Q: The target is a bacterial universal stress protein: MENIKHCAVVVRRGQDIWEGTRTALGLAAHNYWAYLFVFDVEVAMNEALEENLEWLEEMECETYSNLQVNEQHGFKHIPLDKLARELKKMDLVIPFGNRTNGKEETDA

The starting nanobody, numbered sequentially along its chain, is: QLQLVESGGGLVQAGGSLRLSCTASGSPYVMGWFRQGPGKEREFVAVISIKGGYTYYVDSVKGRFTISRDNAKNTLYLQMNSLKSEDTAVYYCAARKKGQKGFYYWGKGTRVTVSS

In silico complex, binder last:
Amino acid sequence: MENIKHCAVVVRRGQDIWEGTRTALGLAAHNYWAYLFVFDVEVAMNEALEENLEWLEEMECETYSNLQVNEQHGFKHIPLDKLARELKKMDLVIPFGNRTNGKEETDA
Amino acid sequence: QLQLVESGGGLVQAGGSLRLSCTASGSPYVMGWFRQGPGKEREFVAVISIKGGYTYYVDSVKGRFTISRDNAKNTLYLQMNSLKSEDTAVYYCAARKKGQKGFYYWGKGTRVTVSS
Repeated sequence: MENIKHCAVVVRRGQDIWEGTRTALGLAAHNYWAYLFVFDVEVAMNEALEENLEWLEEMECETYSNLQVNEQHGFKHIPLDKLARELKKMDLVIPFGNRTNGKEETDA
Repeated sequence: QLQLVESGGGLVQAGGSLRLSCTASGSPYVMGWFRQGPGKEREFVAVISIKGGYTYYVDSVKGRFTISRDNAKNTLYLQMNSLKSEDTAVYYCAARKKGQKGFYYWGKGTRVTVSS
């Protein structure tokens, strides 16, 4: 039995959410334990994204957000400090974009 | 406790077609096909979700291969059309059980040889 790698896709901008879901689906298809984290952006639903989220659920990809509002779309809420700890456990982290949700970036 | 048995492999000429089957004992959730060609690492071919709504293929087989499943028979299929010599490989059925991440259950494989 192979040791399955844990891979996290991290999305910080609304414009990157759809591509992030596609990447997580592809990781799950390639026998990775895939996670999608949507950080500090509210998910704006459209038909294409609804399809991908349904498929993420069927592929049992884990989906998380630090924003509780995103629970309405099936994301599990995760506090920011716990999110940081979970990312440290990953074998691979694939980040998308800078934060663009109207907040200034405070991290270096 | 999930056992997978592939069948349908064989020798076929380039441009030909072949249909693989995989019968599962137990309750498979996500299922897929992988293959290992001579001297190569095992590679992803196709995957299908439990309801069949999501399918995904490696680029080299898109438009030529079709994955499908019949949950009433616990059977996974791979229809392979327009076969090429690079499709020569041992093809493995793989499955996940619900709530288990990753493909932990594998068949022993069925050999496909594509001759020119």

A: Every structure and outcome discussed here is computed, not measured.

Q: What does Y29K do? The binder's Tyr29 rests against target Glu60.

A: Predicted affinity rises, and this mutant becomes the template for further swaps. Lys29 forms a salt bridge with Glu60 and touches target Glu58. A positive charge probably suits this acidic patch better than a neutral ring.

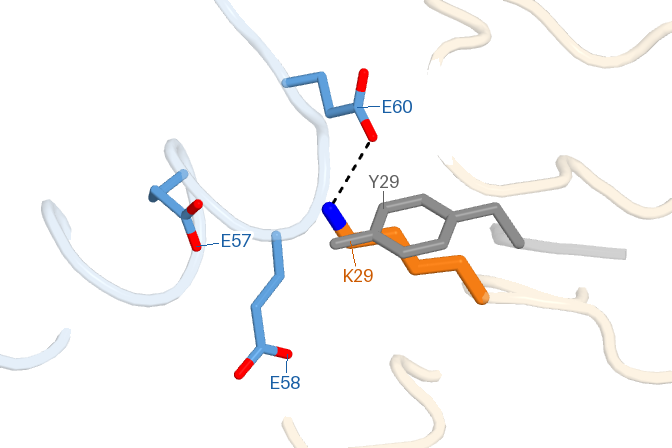
Y29K is shown beside target Glu57, Glu58 and Glu60, with the old side chain gray, the new one orange and target residues blue. Each close-up shows one of several predicted models, with close polar atoms joined by dashes; the description keeps to bonds found in a majority of the models.

Q: What about K97L + K101P + G102L? Binder Lys97 grazes target Glu60, Lys101 meets target Trp33 and pairs with Glu62, and Gly102 only brushes target Ile4, Asn31 and Trp33.

A: This mutant outperforms the template in silico and replaces it. Leu102 nestles against target Ile4, Asn31, Tyr32 and Trp33. Pro101 keeps Trp33 but loses Glu62, and Leu97 has no lasting contact. Filling the space beside the former glycine is a plausible explanation, though the three swaps are not separated here.

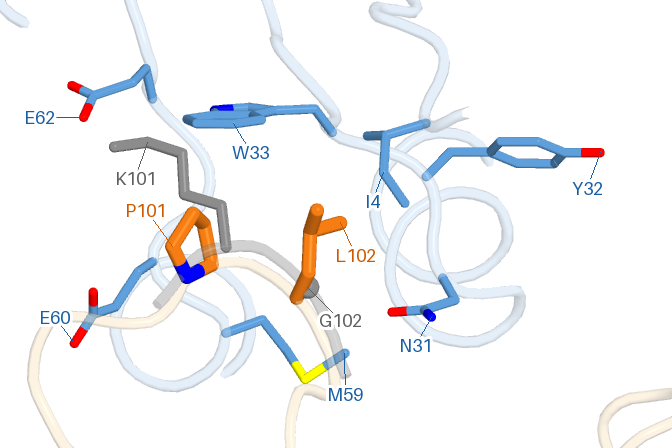
K101P + G102L are shown with target Ile4, Asn31, Tyr32, Trp33 and Glu62.

Q: How does K51R + Y54S + K98A fare? Binder Tyr54 lies against target Glu51, Glu54, Trp55 and Glu58, hydrogen bonding to Glu54. The two lysines just reach target Glu58 and Glu60, respectively.

A: It is far inferior by the score, so the template stays. Ser54 touches only Trp55, Arg51 finds no steady partner, and Ala98 hardly meets Glu60. Losing the aromatic ring is the most visible change, but any of the swaps could contribute.

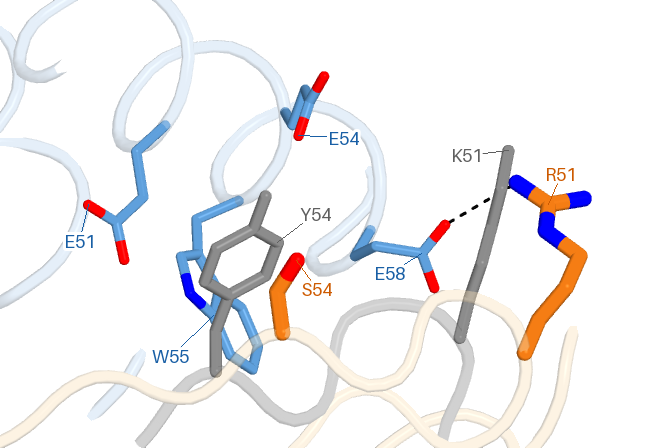
K51R + Y54S appear near target Glu51, Glu54, Trp55 and Glu58.

Q: And S49Y + G99N + L102V? Binder Ser49 touches target Trp55 and hydrogen bonds to Glu58, the Gly99 backbone bonds to target Glu60, and Leu102 covers the target patch around Ile4 and Trp33.

A: It underperforms badly in silico and is set aside. The nanobody cannot be placed reliably on the target, so there are no new contacts to interpret. A bulky tyrosine might crowd the site of a small serine, but that is conjecture.

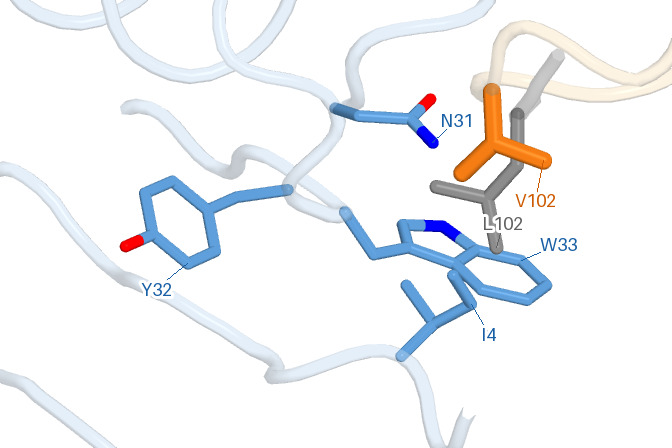
L102V is drawn with target Ile4, Asn31, Tyr32 and Trp33.

Q: What happens with R96W? Binder Arg96 hydrogen bonds to the backbone of target Ala28 and Met59, and also leans on Met59.

A: Predicted affinity falls steeply, and arginine stays. Trp96 still touches Met59 but makes neither hydrogen bond, and binder Gln100 loses its backbone bond to target Glu60. Arginine can donate hydrogen bonds to several carbonyls at once, so it likely ties the two target helices to the binder in a way tryptophan cannot.

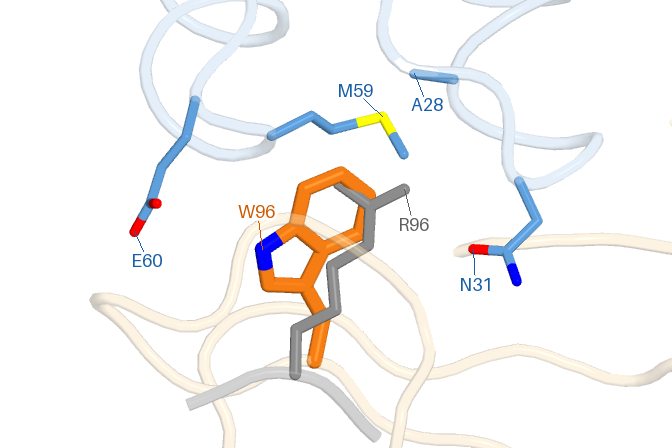
R96W is shown among target Ala28, Asn31, Met59 and Glu60.

Q: Consider Y54N + P101V + L102F. Binder Tyr54 lies along the target helix bearing Trp55, Pro101 touches target Trp33, and Leu102 sits on the Ile4 patch. What is the result?

A: The modelled interface deteriorates sharply, and none of these swaps is kept. Asn54 retains only target Glu51 and Trp55, Val101 shifts to target Glu60, and Phe102 meets the same residues as leucine. Binder Arg96 also loses its bond to target Ala28. Several losses may add up, with no single swap clearly responsible.

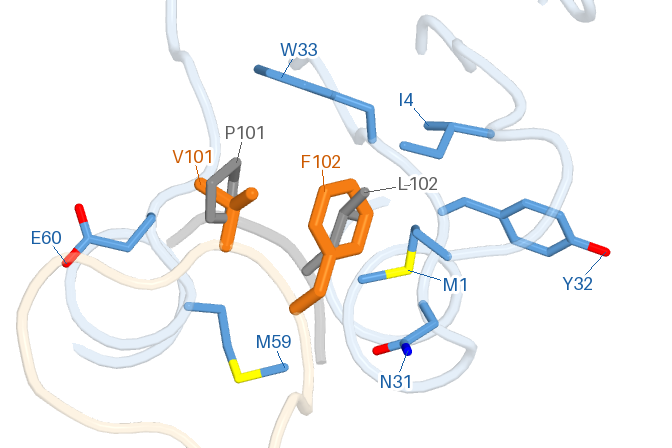
P101V + L102F appear with target Ile4, Asn31, Tyr32, Trp33 and Glu60.

Q: Binder Ile50 has no consistent contact with the target. What does I50E do?

A: It is predicted to destabilize the complex, so isoleucine remains. Glu50 gains a backbone hydrogen bond to target Glu58, but neighbouring binder Ser49 loses both its bond and its packing there. The swap may disturb the local shape, and it adds negative charge near an acidic helix.

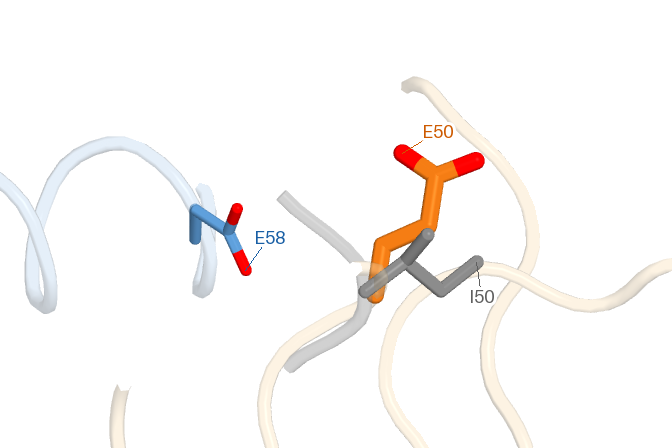
I50E is drawn next to target Glu58.

Q: How about R96P, at the binder arginine that links the backbones of target Ala28 and Met59?

A: This mutant is much inferior by the score and is dropped. Pro96 makes no sustained contact, and binder Gly99 and Gln100 lose their backbone bonds to target Glu60. Proline cannot donate hydrogen bonds, and its rigid ring probably also reshapes the loop that follows.

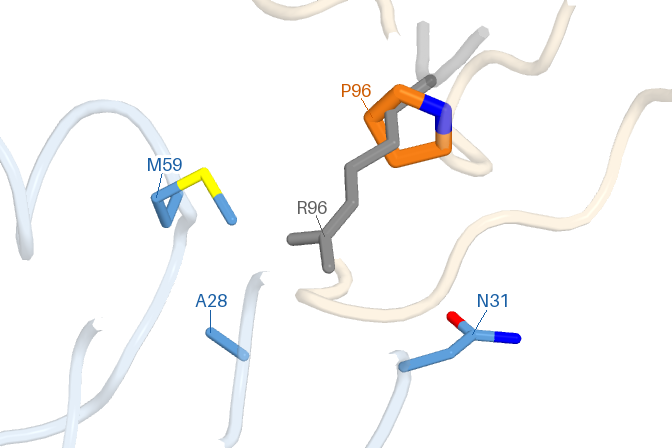
R96P is shown with target Ala28, Asn31 and Met59.

Q: What does Y54S do alone? The binder's tyrosine spans target Glu51, Glu54, Trp55 and Glu58.

A: Predicted affinity falls, and Tyr54 is retained. Serine reaches only Trp55 and has no bond to Glu54, so it seems too small to cover this helix. The drop is milder than with K51R + Y54S + K98A, suggesting that one or both lysine swaps add a cost in that combination.

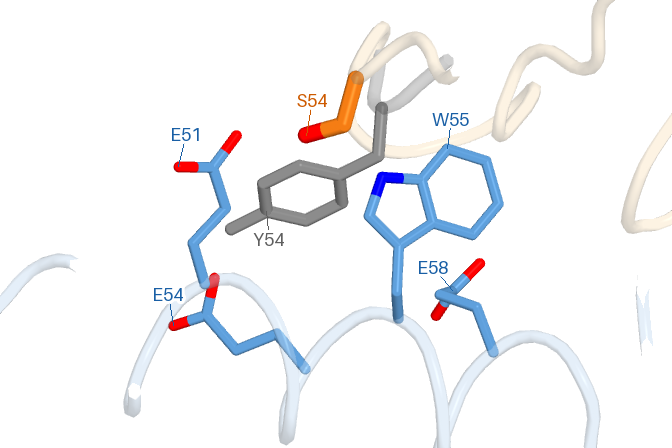
Y54S appears against target Glu51, Glu54, Trp55 and Glu58.

Q: And P101K? The binder's Pro101 touches only target Trp33.

A: The modelled interface improves, making this the new template. Lys101, the starting residue, keeps Trp33, reaches target Glu62 and hydrogen bonds to the backbone of target Glu60. Its length and charge likely suit this acidic edge. This also suggests that the earlier gain from K97L + K101P + G102L comes from one or both leucines, despite the proline.

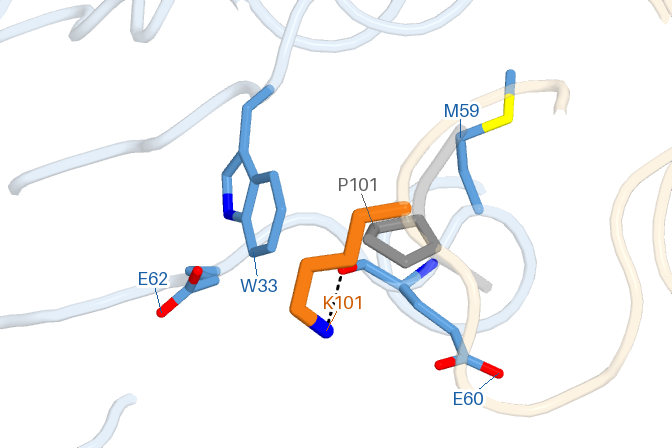
P101K is drawn with target Trp33, Met59, Glu60 and Glu62.

Q: Binder Lys29 touches target Glu58 and forms a salt bridge with Glu60. What comes of K29R?

A: Predicted affinity is essentially unchanged, and the template keeps lysine. Arg29 forms salt bridges with target Glu57 and Glu60 and bonds to the backbone of Glu58. The extra links bring no clear advantage, so either positive side chain appears sufficient.

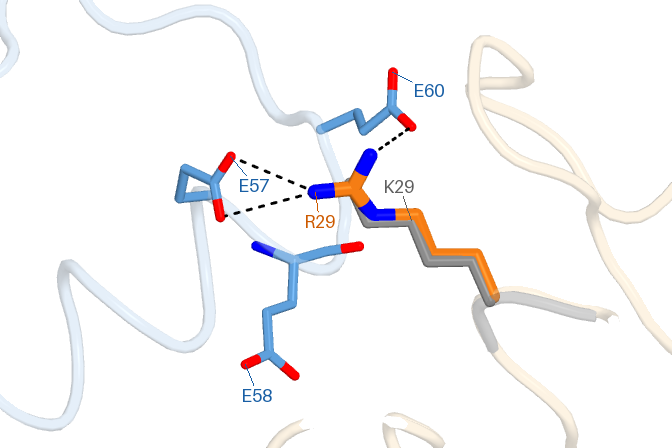
K29R is shown facing target Glu57, Glu58 and Glu60.

Q: What about L102S? Binder Leu102 contacts target Ile4, Asn31, Tyr32 and Trp33.

A: The mutant underperforms by a wide margin in silico, so leucine stays. Ser102 holds on to Ile4 alone. A small polar side chain presumably leaves this largely hydrophobic patch uncovered, which supports a role for Leu102 in the earlier gain.

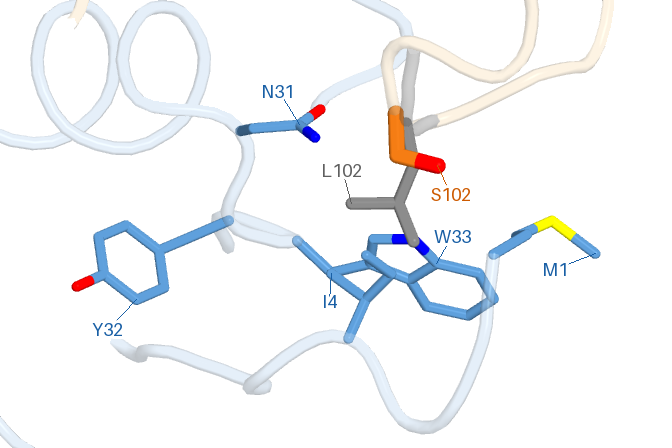
L102S appears beside target Ile4, Asn31, Tyr32 and Trp33.

Q: And L102W, replacing the same leucine on the same target patch?

A: It is inferior by the score, though less so than serine, and is not kept. Trp102 touches target Ile4 and Trp33 but misses Asn31 and Tyr32. Shape seems to matter as well as hydrophobicity, since the broad, flat ring may not settle where branched leucine does.

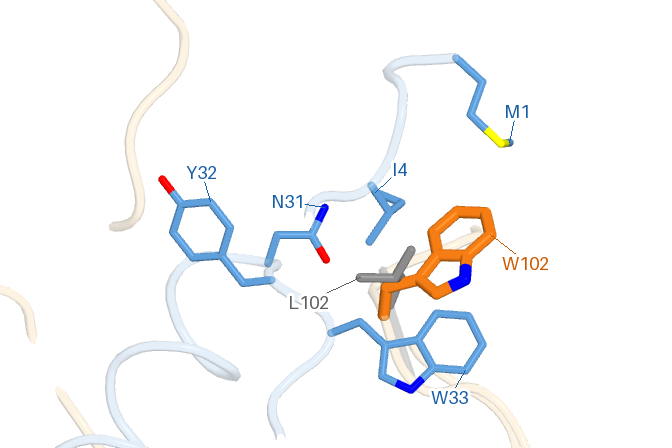
L102W is drawn beside target Ile4, Asn31, Tyr32 and Trp33.

Q: How does S49E turn out? Binder Ser49 sits against target Trp55 and Glu58, with a hydrogen bond to the latter.

A: It is predicted to destabilize the complex severely, so serine remains. Glu49 still touches both residues, but the hydrogen bond gives way to two negative charges close together. Binder Gly52 also loses its backbone bond to Glu58. Repulsion is the likely cause, perhaps compounded by the longer side chain.

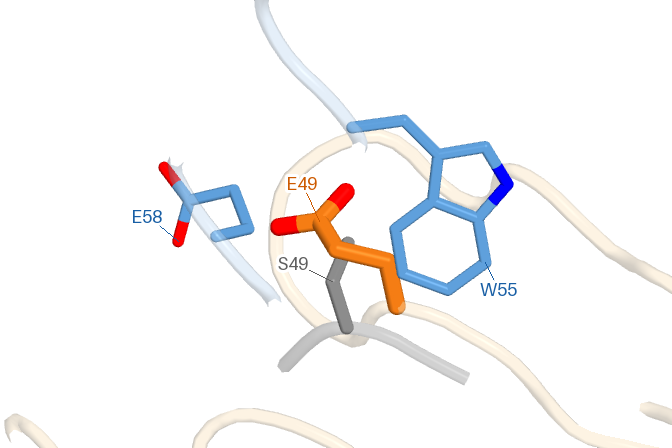
S49E is shown with target Trp55 and Glu58.

Q: What does Y54F do? In this template, binder Tyr54 lies on target Glu54, Trp55 and Glu58 and hydrogen bonds to Glu54.

A: The two are about level by the score, and tyrosine stays. Phe54 loses the hydrogen bond and rests on target Leu25, Trp55 and Met59. Taken with Y54S, this suggests that the ring matters more than the hydroxyl, with hydrophobic contacts possibly making up for the missing bond.

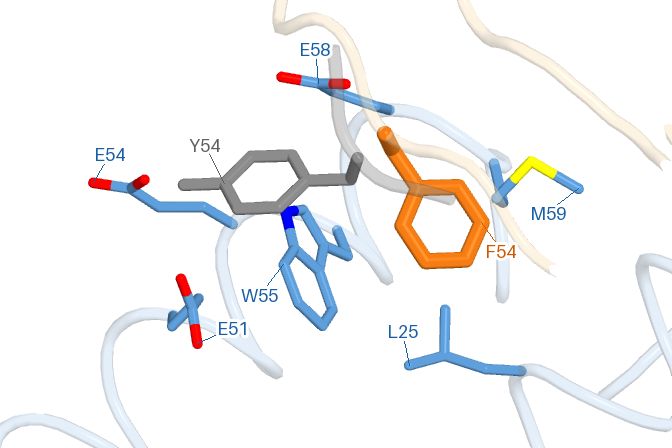
Y54F appears among target Leu25, Glu54, Trp55, Glu58 and Met59.

Q: What about R96Q + K101R + L102N? Binder Arg96 bonds to target Ala28 and Met59, Lys101 engages target Trp33, Glu60 and Glu62, and Leu102 covers the Ile4 patch.

A: Predicted affinity falls a long way, and the template stands. Gln96 scarcely reaches Met59, and Asn102 keeps only Ile4. Arg101 adds a salt bridge with Glu62 and a bond to the backbone of target Ala34. The losses at 96 and 102 probably outweigh those additions, in line with the single swaps at both positions.

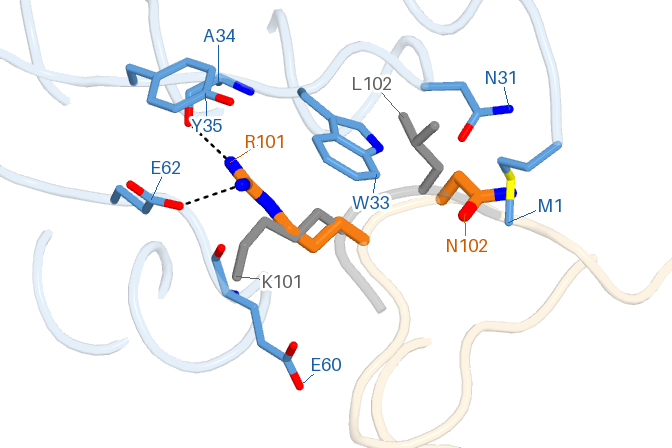
K101R + L102N are drawn with target Asn31, Trp33, Ala34, Glu60 and Glu62.

Q: Binder Gly52 hydrogen bonds to target Glu58 through its backbone. What happens with G52R?

A: It performs about equally in silico, so glycine is kept. Arg52 forms salt bridges with target Glu54 and Glu58, while binder Tyr54 loses touch with Glu58 and Lys29 packs less against target Glu60. Exposed salt bridges often yield little because the charges must shed water, which may apply here.

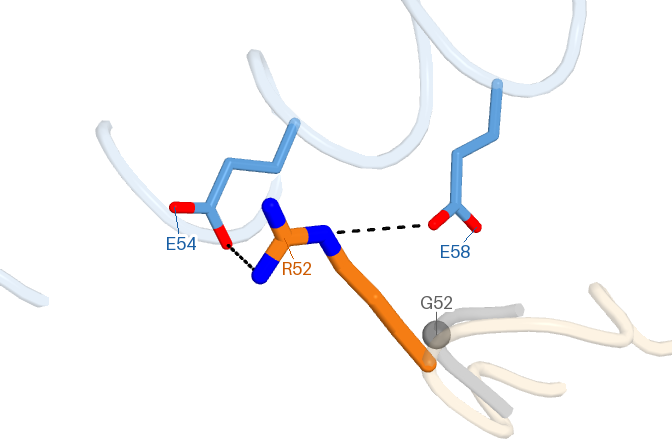
G52R is shown near target Glu54 and Glu58.

Q: Which design ranks highest overall?

A: The template carrying Y29K + K97L + G102L, with lysine at 101 as in the start. It is far superior to the starting nanobody by the score, and its interface is predicted with confidence. Its sequence is: QLQLVESGGGLVQAGGSLRLSCTASGSPKVMGWFRQGPGKEREFVAVISIKGGYTYYVDSVKGRFTISRDNAKNTLYLQMNSLKSEDTAVYYCAARLKGQKLFYYWGKGTRVTVSS

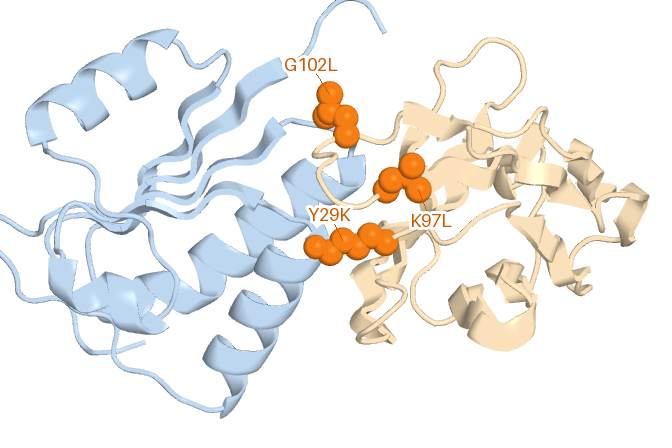
The whole final complex shows the target in pale blue and the binder in pale orange, with the side chains from Y29K + K97L + G102L as orange spheres.

Q: What does this target want from a binder?

A: The predictions favor arginine at binder position 96, bonding to the backbone of target Ala28 and Met59, and a medium-sized hydrophobic residue, leucine, at 102 against target Ile4, Asn31, Tyr32 and Trp33. Along the target helix bearing Trp55 and Glu58, they favor an aromatic ring at binder position 54, either tyrosine or phenylalanine, and a small, hydrogen-bonding serine at 49.

They also favor positive charge facing the target's acidic stretch from Glu57 to Glu62: lysine or arginine at binder position 29, and lysine over proline at 101. Further salt bridges, as from Arg52, bring no evident predicted gain, and the contribution of Leu97 is unresolved.

The predictions argue against glutamate at binder positions 49 and 50, replacing Arg96, shrinking Tyr54, and putting a small polar residue or a tryptophan at 102.